# Reshaping a nanobody against a thioredoxin domain

The target is a thioredoxin domain-containing protein from Betaproteobacteria, possibly one domain of a longer chain.

Target sequence: MSNRLMSNLLVACLCAEWCDTCRKYRPDFVALGQEFSQHRFVWIDIEDQGDLVIDIEIENFPTLLVAQGSRLLFAGTMLPHIGHLRRLLQTLDESAVPQVGELSPVELAAFHTLAAQLDRGKA

Starting nanobody: QVQLQESGGGLVQPGGSLRLSCAASGTISRNKFMGWYRQAPGKERELVASISSGGRAYYAESVEGRFTISRDNVKNTLYLQMNSLKPEDTAMYYCRDHGYGSWGQGTQVTVSS

Here is the predicted structure of the unmutated complex.
């Protein structure tokens, strides 16, 4: 059952091209998407796609969203080492426990909206 | 309707200082990055500095250590303190609200002789 929860996940990274951390993280994010090819990895530039993230408070980069459909499994800032995201995805495969408990209702609503918008845009 | 009004530009000698201000009316300051950008003639507009609603700042490499971005969320005002100015800092400087993509009209900074 855990493999089904890990299948067809949306994994979105919110970042900015002008941020050095983001430029270094992006190749690792792309490579991880090839490793987890059952999931949809999406890179969101907060300048190019500002309308998608207009209601999301972004304090630091990278900011990650992991969802199944519109259901949030993770939302928030992550340390910029790809092993953290890899470990999160492996943990979700073993246990279907969402990791969004520290977000306010406003933050949760903003990430739910983003997840829904990205789900409607899937090919 | 978000309006951004920059001020504080001018002519200054190399090594001098300027402080830019950006007054925002109707701005959504609580959950968006705001930033200062600049455009020199014949060049693309580039980010100079960006700041989160919580005060975390990011800088272009060319200005780090010389420029300081700050914001006042009560007054809805964004600032750029520019020290140790160089001729290559000459540009039109723009304030931007990243969420809406809105730009001000700009304020000219000229560093010469």
């Amino acid at each position: 059952m855990s493999n089904r929860l890990m299948s067809n996940l949306l994994v979105a990274c919110l970042c900015a091209e002008w941020c050095d951390t983001c430029r270094k993280y992006r190749p690792d994010f792309v490579a991880l998407g090839q490793e987890f090819s059952q999931h949809r990895f999406v890179w969101i530039d907060i300048e190019d796609q500002g309308d998608l993230v207009i209601d999301i408070e972004i304090e630091n980069f990278p900011t990650l969203l992991v969802a199944q459909g519109s259901r949030l499994l993770f939302a928030g800032t992550m340390l910029p080492h790809i092993g953290h995201l890899r470990r999160l995805l492996q943990t979700l495969d073993e246990s279907a426990v969402p990791q969004v408990g520290e977000l306010s209702p406003v933050e949760l609503a903003a990430f739910h909206t983003l997840a829904a918008q990205l789900d409607r845009g899937k090919a | 309707q978000v309006q951004l009004q920059e001020s504080g530009g001018g002519l200054v000698q190399p090594g001098g200082s300027l402080r830019l201000s950006c007054a925002a009316s109707g701005t959504i300051s609580r959950n968006k990055f705001m930033g200062w950008y600049r455009q020199a003639p014949g060049k693309e507009r580039e980010l100079v500095a960006s700041i989160s609603s919580g005060g975390r700042a990011y800088y272009a490499e060319s200005v780090e250590g010389r420029f300081t971005i700050s914001r006042d969320n009560v007054k809805n005002t964004l600032y750029l303190q520019m020290n140790s100015l160089k001729p290559e800092d000459t540009a039109m400087y723009y304030c931007r609200d990243h969420g809406y993509g809105s730009w001000g009209q700009g304020t000219q900074v000229t560093v010469s002789s």

The site lies mostly on target loops and mixes nonpolar side chains (Trp18, Ile46, Ile54, Ile58, Phe61) with acidic ones (Glu47, Asp55, Glu57, Glu59). All structures and changes in binding here are computed, and none has been confirmed by measurement.

Each candidate makes swaps in the incumbent, the best nanobody so far. Numbering runs sequentially along each chain, rather than by an antibody scheme.

## 1. Would G55D, G99N and Y100H hurt how this binder sticks to the target?

Prediction: Yes, they hurt, and the starting design stays.

In the incumbent, CDR2's Gly55 grazes target Glu59, while CDR3's Gly99 and Tyr100 lie by target Ile54. The candidate has no reliable pose. An added acid near a glutamate and a more polar ring beside an isoleucine are both plausible costs.

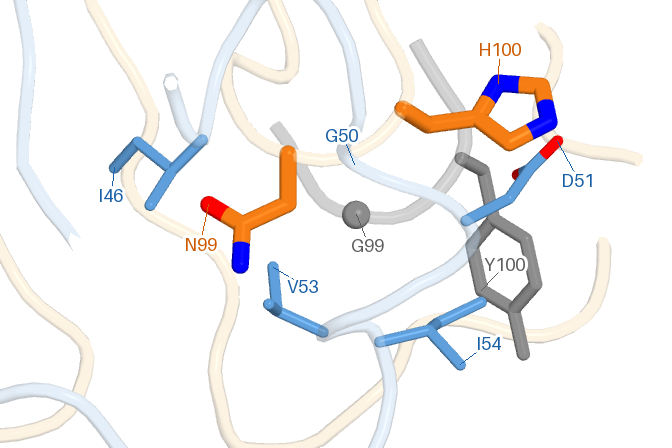
G99N and Y100H near target Asp51 and Ile54, with old side chains gray, new ones orange and target residues blue. The close-ups each come from a single predicted structure, whose polar contacts are dashed; the text follows the consensus of the predictions, so the two can differ.

## 2. Would the S53Q, H98V candidate bind less well than the incumbent?

Prediction: No, it binds better and becomes the incumbent.

In CDR3, His98 rests on target Trp18 and hydrogen-bonds to Glu47; valine instead packs against target Ile46 and Glu47. In CDR2, Ser53's hydrogen bond to target Glu57 gives way to a glancing glutamine contact. The nonpolar fit beside Ile46 may outweigh the lost bonds, though neither swap is tested alone.

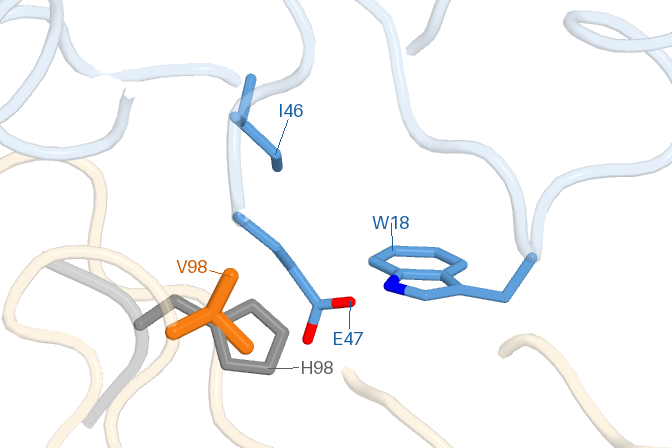
H98V beside target Trp18, Ile46 and Glu47.

## 3. Is the effect of S52P and Y58F on affinity positive, negative or null?

Prediction: Negative, so the incumbent stays.

Both swaps remove a CDR2 hydroxyl. Proline still touches target Glu59 but lacks Ser52's hydrogen bond to it. Phenylalanine keeps Tyr58's packing on target Trp18, Cys19 and Phe61 but drops the bond to Asn60, on which binder Arg56 also stops packing. Together, these losses may loosen the loop.

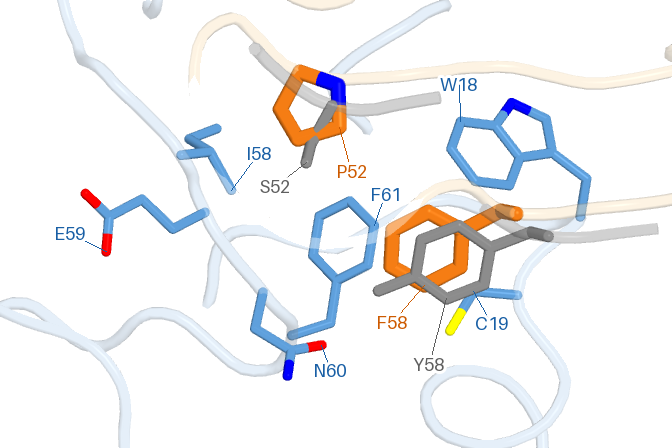
Y58F and S52P near target Trp18, Glu59, Asn60 and Phe61.

## 4. Would S52G and R96H hurt binding?

Prediction: Yes, badly, and neither is kept.

The incumbent holds two target glutamates here: Glu59 by Ser52's hydrogen bond and Glu47 by a salt bridge from CDR3's Arg96. Glycine has no hydroxyl, and histidine is shorter than arginine and mostly uncharged. No dependable pose emerges, perhaps because both anchors go at once.

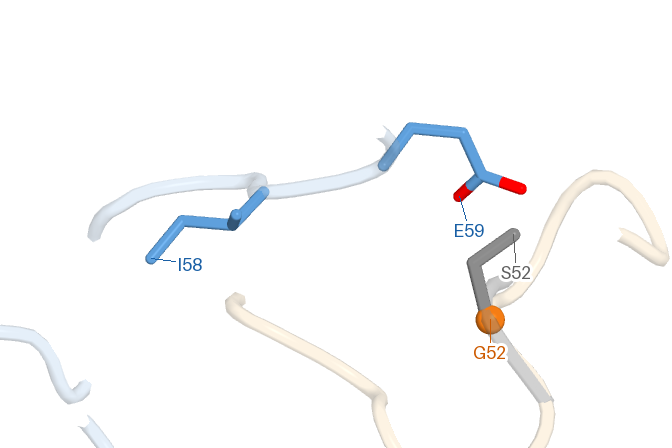
S52G beside target Ile58 and Glu59.

## 5. Would the I28T, G54A, R56N candidate bind less well?

Prediction: No, about as well, and the incumbent stays.

CDR1's position 28 makes no steady contact either way, and Ala54 preserves glycine's backbone hydrogen bond to target Glu59. Asn56 trades arginine's packing on target Asn60 for a bond to the Glu59 backbone, while binder Phe33 gains contact with Glu59. Small gains and costs may cancel.

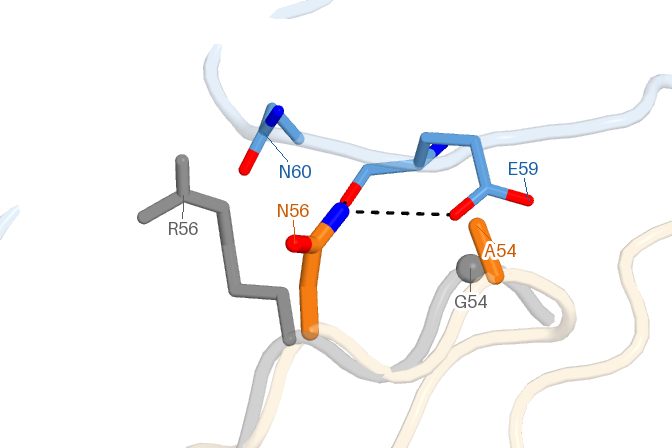
R56N and G54A beside target Glu59 and Asn60.

## 6. Is the effect of R30H and Y58G on affinity positive, negative or null?

Prediction: Strongly negative, so both are dropped.

CDR1's Arg30 lies against target Asp55 and shares a backbone hydrogen bond with Ile54. Tyr58 covers target Trp18, Cys19 and Phe61 and bonds to Asn60. The candidate cannot be placed with confidence. Removing a whole ring from a nonpolar patch is probably costly, though histidine's shorter reach may contribute.

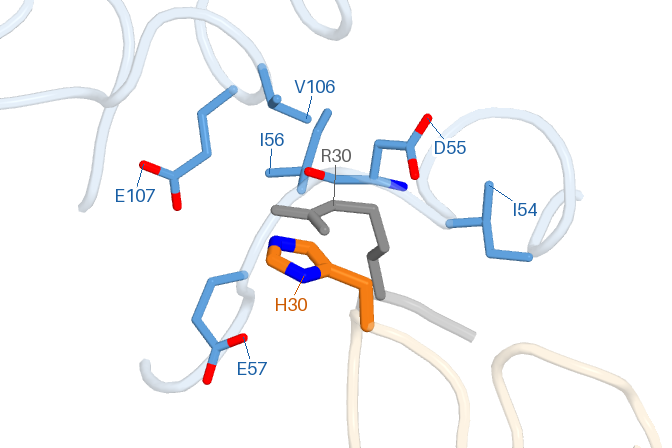
R30H near target Ile54, Asp55 and Val106.

## 7. Would S50A, R56N and Y58F hurt the binder's grip?

Prediction: No, they help, and all three carry forward.

Ala50 sits against target Trp18 as serine does, but brings no hydroxyl to that nonpolar ring. Asn56 exchanges packing on target Asn60 for a bond to the Glu59 backbone. Phe58 keeps tyrosine's packing without its hydrogen bond, and framework Tyr37 adds packing on target Glu47.

R56N and Y58F each appear earlier without a gain, which hints at S50A, but their different companions leave the credit uncertain.

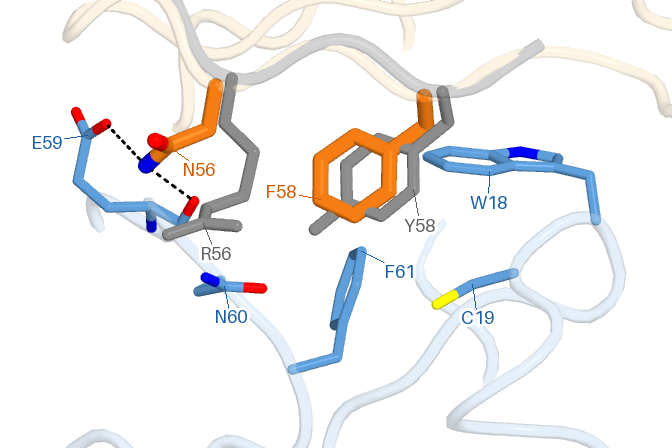
Y58F and R56N near target Trp18, Glu59, Asn60 and Phe61.

## 8. Would the S52H, N56R candidate bind less well?

Prediction: Yes, less well, so the incumbent stands.

His52 hydrogen-bonds to the backbone of target Ile58 instead of to Glu59, and Arg56 turns from Glu59 back to target Asn60. Binder Gly54 loses its bond to Glu59 too. Binder Arg30 gains a salt bridge with target Glu57, but this apparently cannot repay the weaker hold on Glu59.

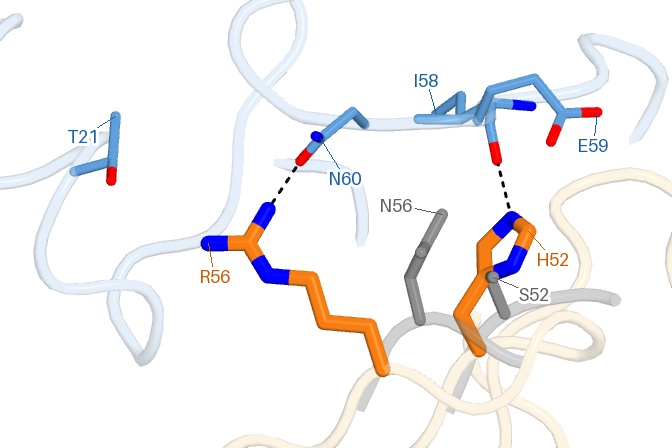
S52H and N56R near target Ile58, Glu59 and Asn60.

## 9. Is the effect of K32G and Q53K on affinity positive, negative or null?

Prediction: Positive, making this the new incumbent.

Position 32 has no steady contact before or after. Lys53, like glutamine, only brushes target Glu57 and Glu59, though its charge suits them. The gains appear in CDR1: Asn31 bonds to the backbone of target Val53 and packs on Ile54, while Arg30 reaches target Val106. Glycine may let that loop settle closer.

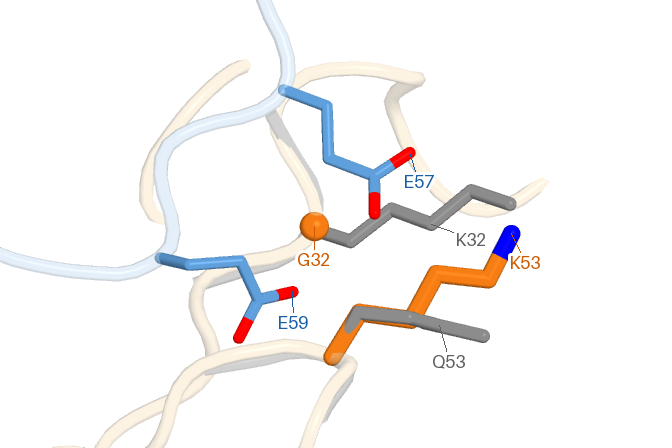
Q53K and K32G, with target Glu57 and Glu59.

## 10. Would S29F, N31D and G99R hurt binding?

Prediction: No, there is likely no real effect, and they are not kept.

Phe29 loses serine's light touch on target Ile54. Asp31 gives up asparagine's hydrogen bonds to the target backbone at Val53, Ile54, Ile56 and Ile58, and binder Arg30 leaves target Asp55 and Val106.

Where Gly99 only skims the surface, however, arginine packs on target Ile46, Val53 and Ile54 and bonds to the Ile54 and Ile56 backbone. Binder Val98 shifts from target Ile46 to Trp18. CDR3 seems to take over what CDR1 releases.

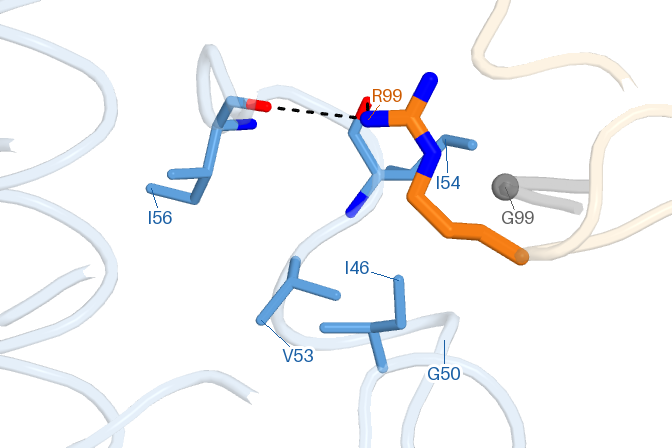
G99R among target Ile46, Val53, Ile54 and Ile56.

## 11. Would the K53R, Y100F candidate bind less well?

Prediction: No, about as well, leaving the incumbent in place.

Arg53 turns lysine's faint contact into a salt bridge with target Glu57, and Phe100 packs on target Ile54 just as tyrosine does. The hydroxyl looks dispensable, and the bridge may add little because water competes for surface charges.

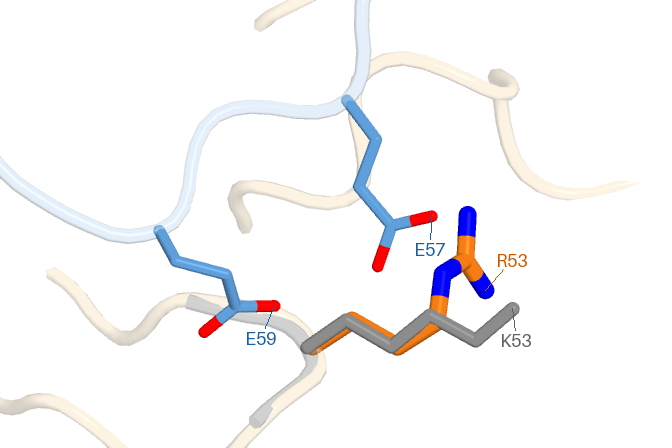
K53R beside target Glu57 and Glu59.

## 12. Is the effect of I28T and G54A on affinity positive, negative or null?

Prediction: Negative, so neither is kept.

Position 28 again has no steady contact. Ala54 now only grazes target Glu59, losing glycine's backbone bond, although binder Arg30 gains one with target Ile54. Both swaps are tolerated alongside R56N in candidate 5, so their cost seems to depend on the surrounding residues.

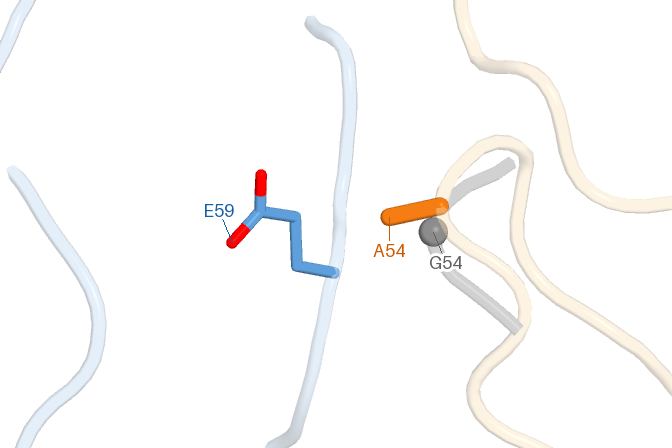
G54A beside target Glu59.

## 13. Would S29D, G54P and Y100W hurt the binder's hold?

Prediction: Yes, they hurt, and the incumbent stays.

Asp29 presses on target Ile54 more than serine does, and Trp100 retains tyrosine's contact there. Pro54 touches target Glu59 but has no backbone NH to replace glycine's bond. Binder Ser52 switches to the Glu59 backbone, Asn56 loses a bond to Glu59, and Asn31 loses its link to target Ile58. Disruption around Glu59 is a likely cost.

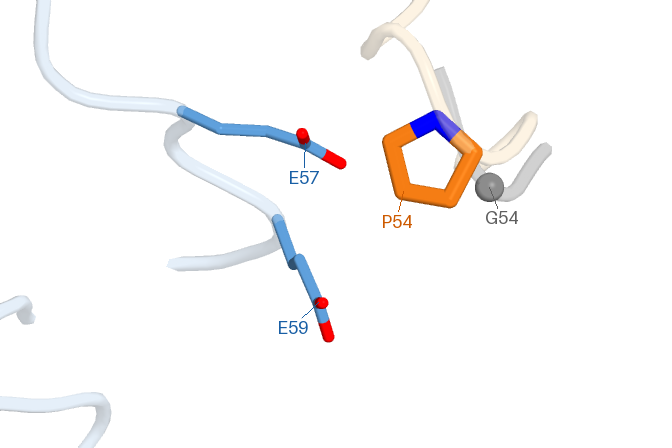
G54P near target Glu57 and Glu59.

## 14. Would the S29G, G54A candidate bind less well?

Prediction: Yes, far less well, so it is set aside.

Locally, little changes: position 29 still brushes target Ile54, and Ala54 keeps the backbone bond to target Glu59. Yet binder Asn31 loses its packing on Ile54 and its bonds to the backbone of target Val53 and Ile56. CDR1 may be slipping, this time with no Arg99 to compensate.

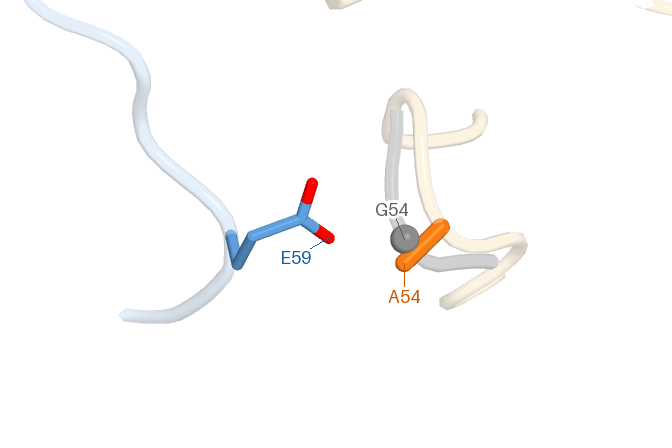
G54A next to target Glu59.

## 15. Is the effect of S52N and G55D on affinity positive, negative or null?

Prediction: Strongly negative, and the incumbent stands.

Asn52 bonds to the backbone of target Glu59 but loses serine's packing on that residue. Asp55 lacks glycine's slight contact and adds negative charge near an acidic surface. Binder Asn31 again loses its hold on target Val53, Ile54 and Ile56, suggesting that CDR2 changes can unsettle CDR1.

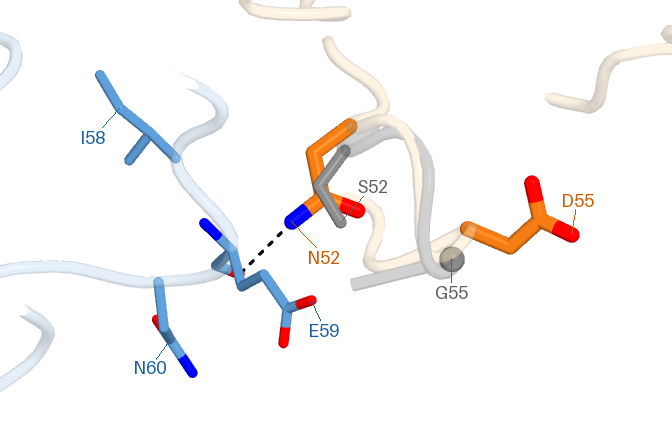
S52N and G55D near target Ile58, Glu59 and Asn60.

## 16. Would G54A and A57T hurt binding?

Prediction: Yes, they hurt, and neither carries forward.

Position 57 makes no steady contact as alanine or threonine. Ala54 loses glycine's backbone bond to target Glu59. Alanine keeps that bond in some other candidates, so its methyl group may make the loop's fit less dependable without ruling it out.

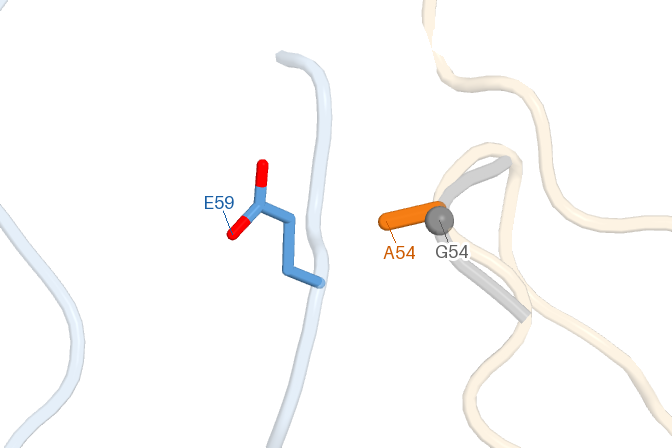
G54A alongside target Glu59.

## The best design

Candidate 9 is the best overall, carrying K32G, S50A, S53K, R56N, Y58F and H98V relative to the start. It is predicted to bind far better, with a confidently modelled interface.

Final nanobody: QVQLQESGGGLVQPGGSLRLSCAASGTISRNGFMGWYRQAPGKERELVAAISKGGNAFYAESVEGRFTISRDNVKNTLYLQMNSLKPEDTAMYYCRDVGYGSWGQGTQVTVSS

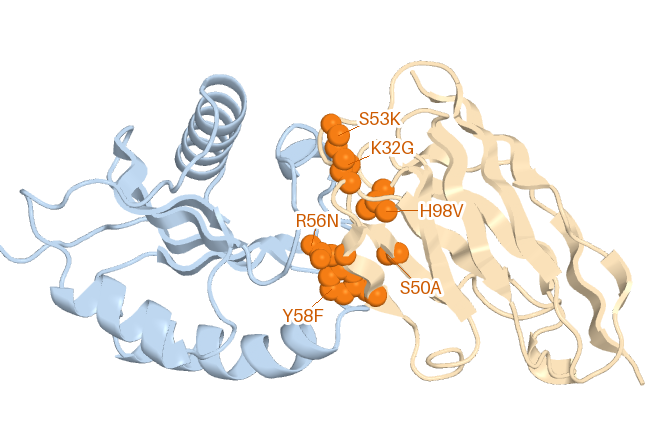
The final complex, with the target pale blue, the binder pale orange and side chains that differ from the start as orange spheres.

## What does this target want from a binder?

The predictions favor nonpolar cover for target Trp18, Ile46, Ile58 and Phe61, supplied jointly by binder Phe33, Leu47, Ala50, Val98 and an aromatic ring at 58. Tyrosine or phenylalanine at binder position 100 suits target Ile54.

They also favor well-placed hydrogen bonding. Binder Arg96 and Tyr37 hold target Glu47, while compact Ser52, Gly54 and Asn56 surround target Glu59. Binder Asn31, next to Gly32, grips the target backbone between Val53 and Ile58, a role Arg99 may partly fill. Lysine and arginine both suit binder position 53, with no evident reward for a salt bridge.

The predictions disfavor replacing binder Ser52 or Gly54, adding an acid at 55, stripping the ring from 58, or losing the Arg96 bridge. Because every candidate combines swaps, these preferences are inferences rather than isolated effects.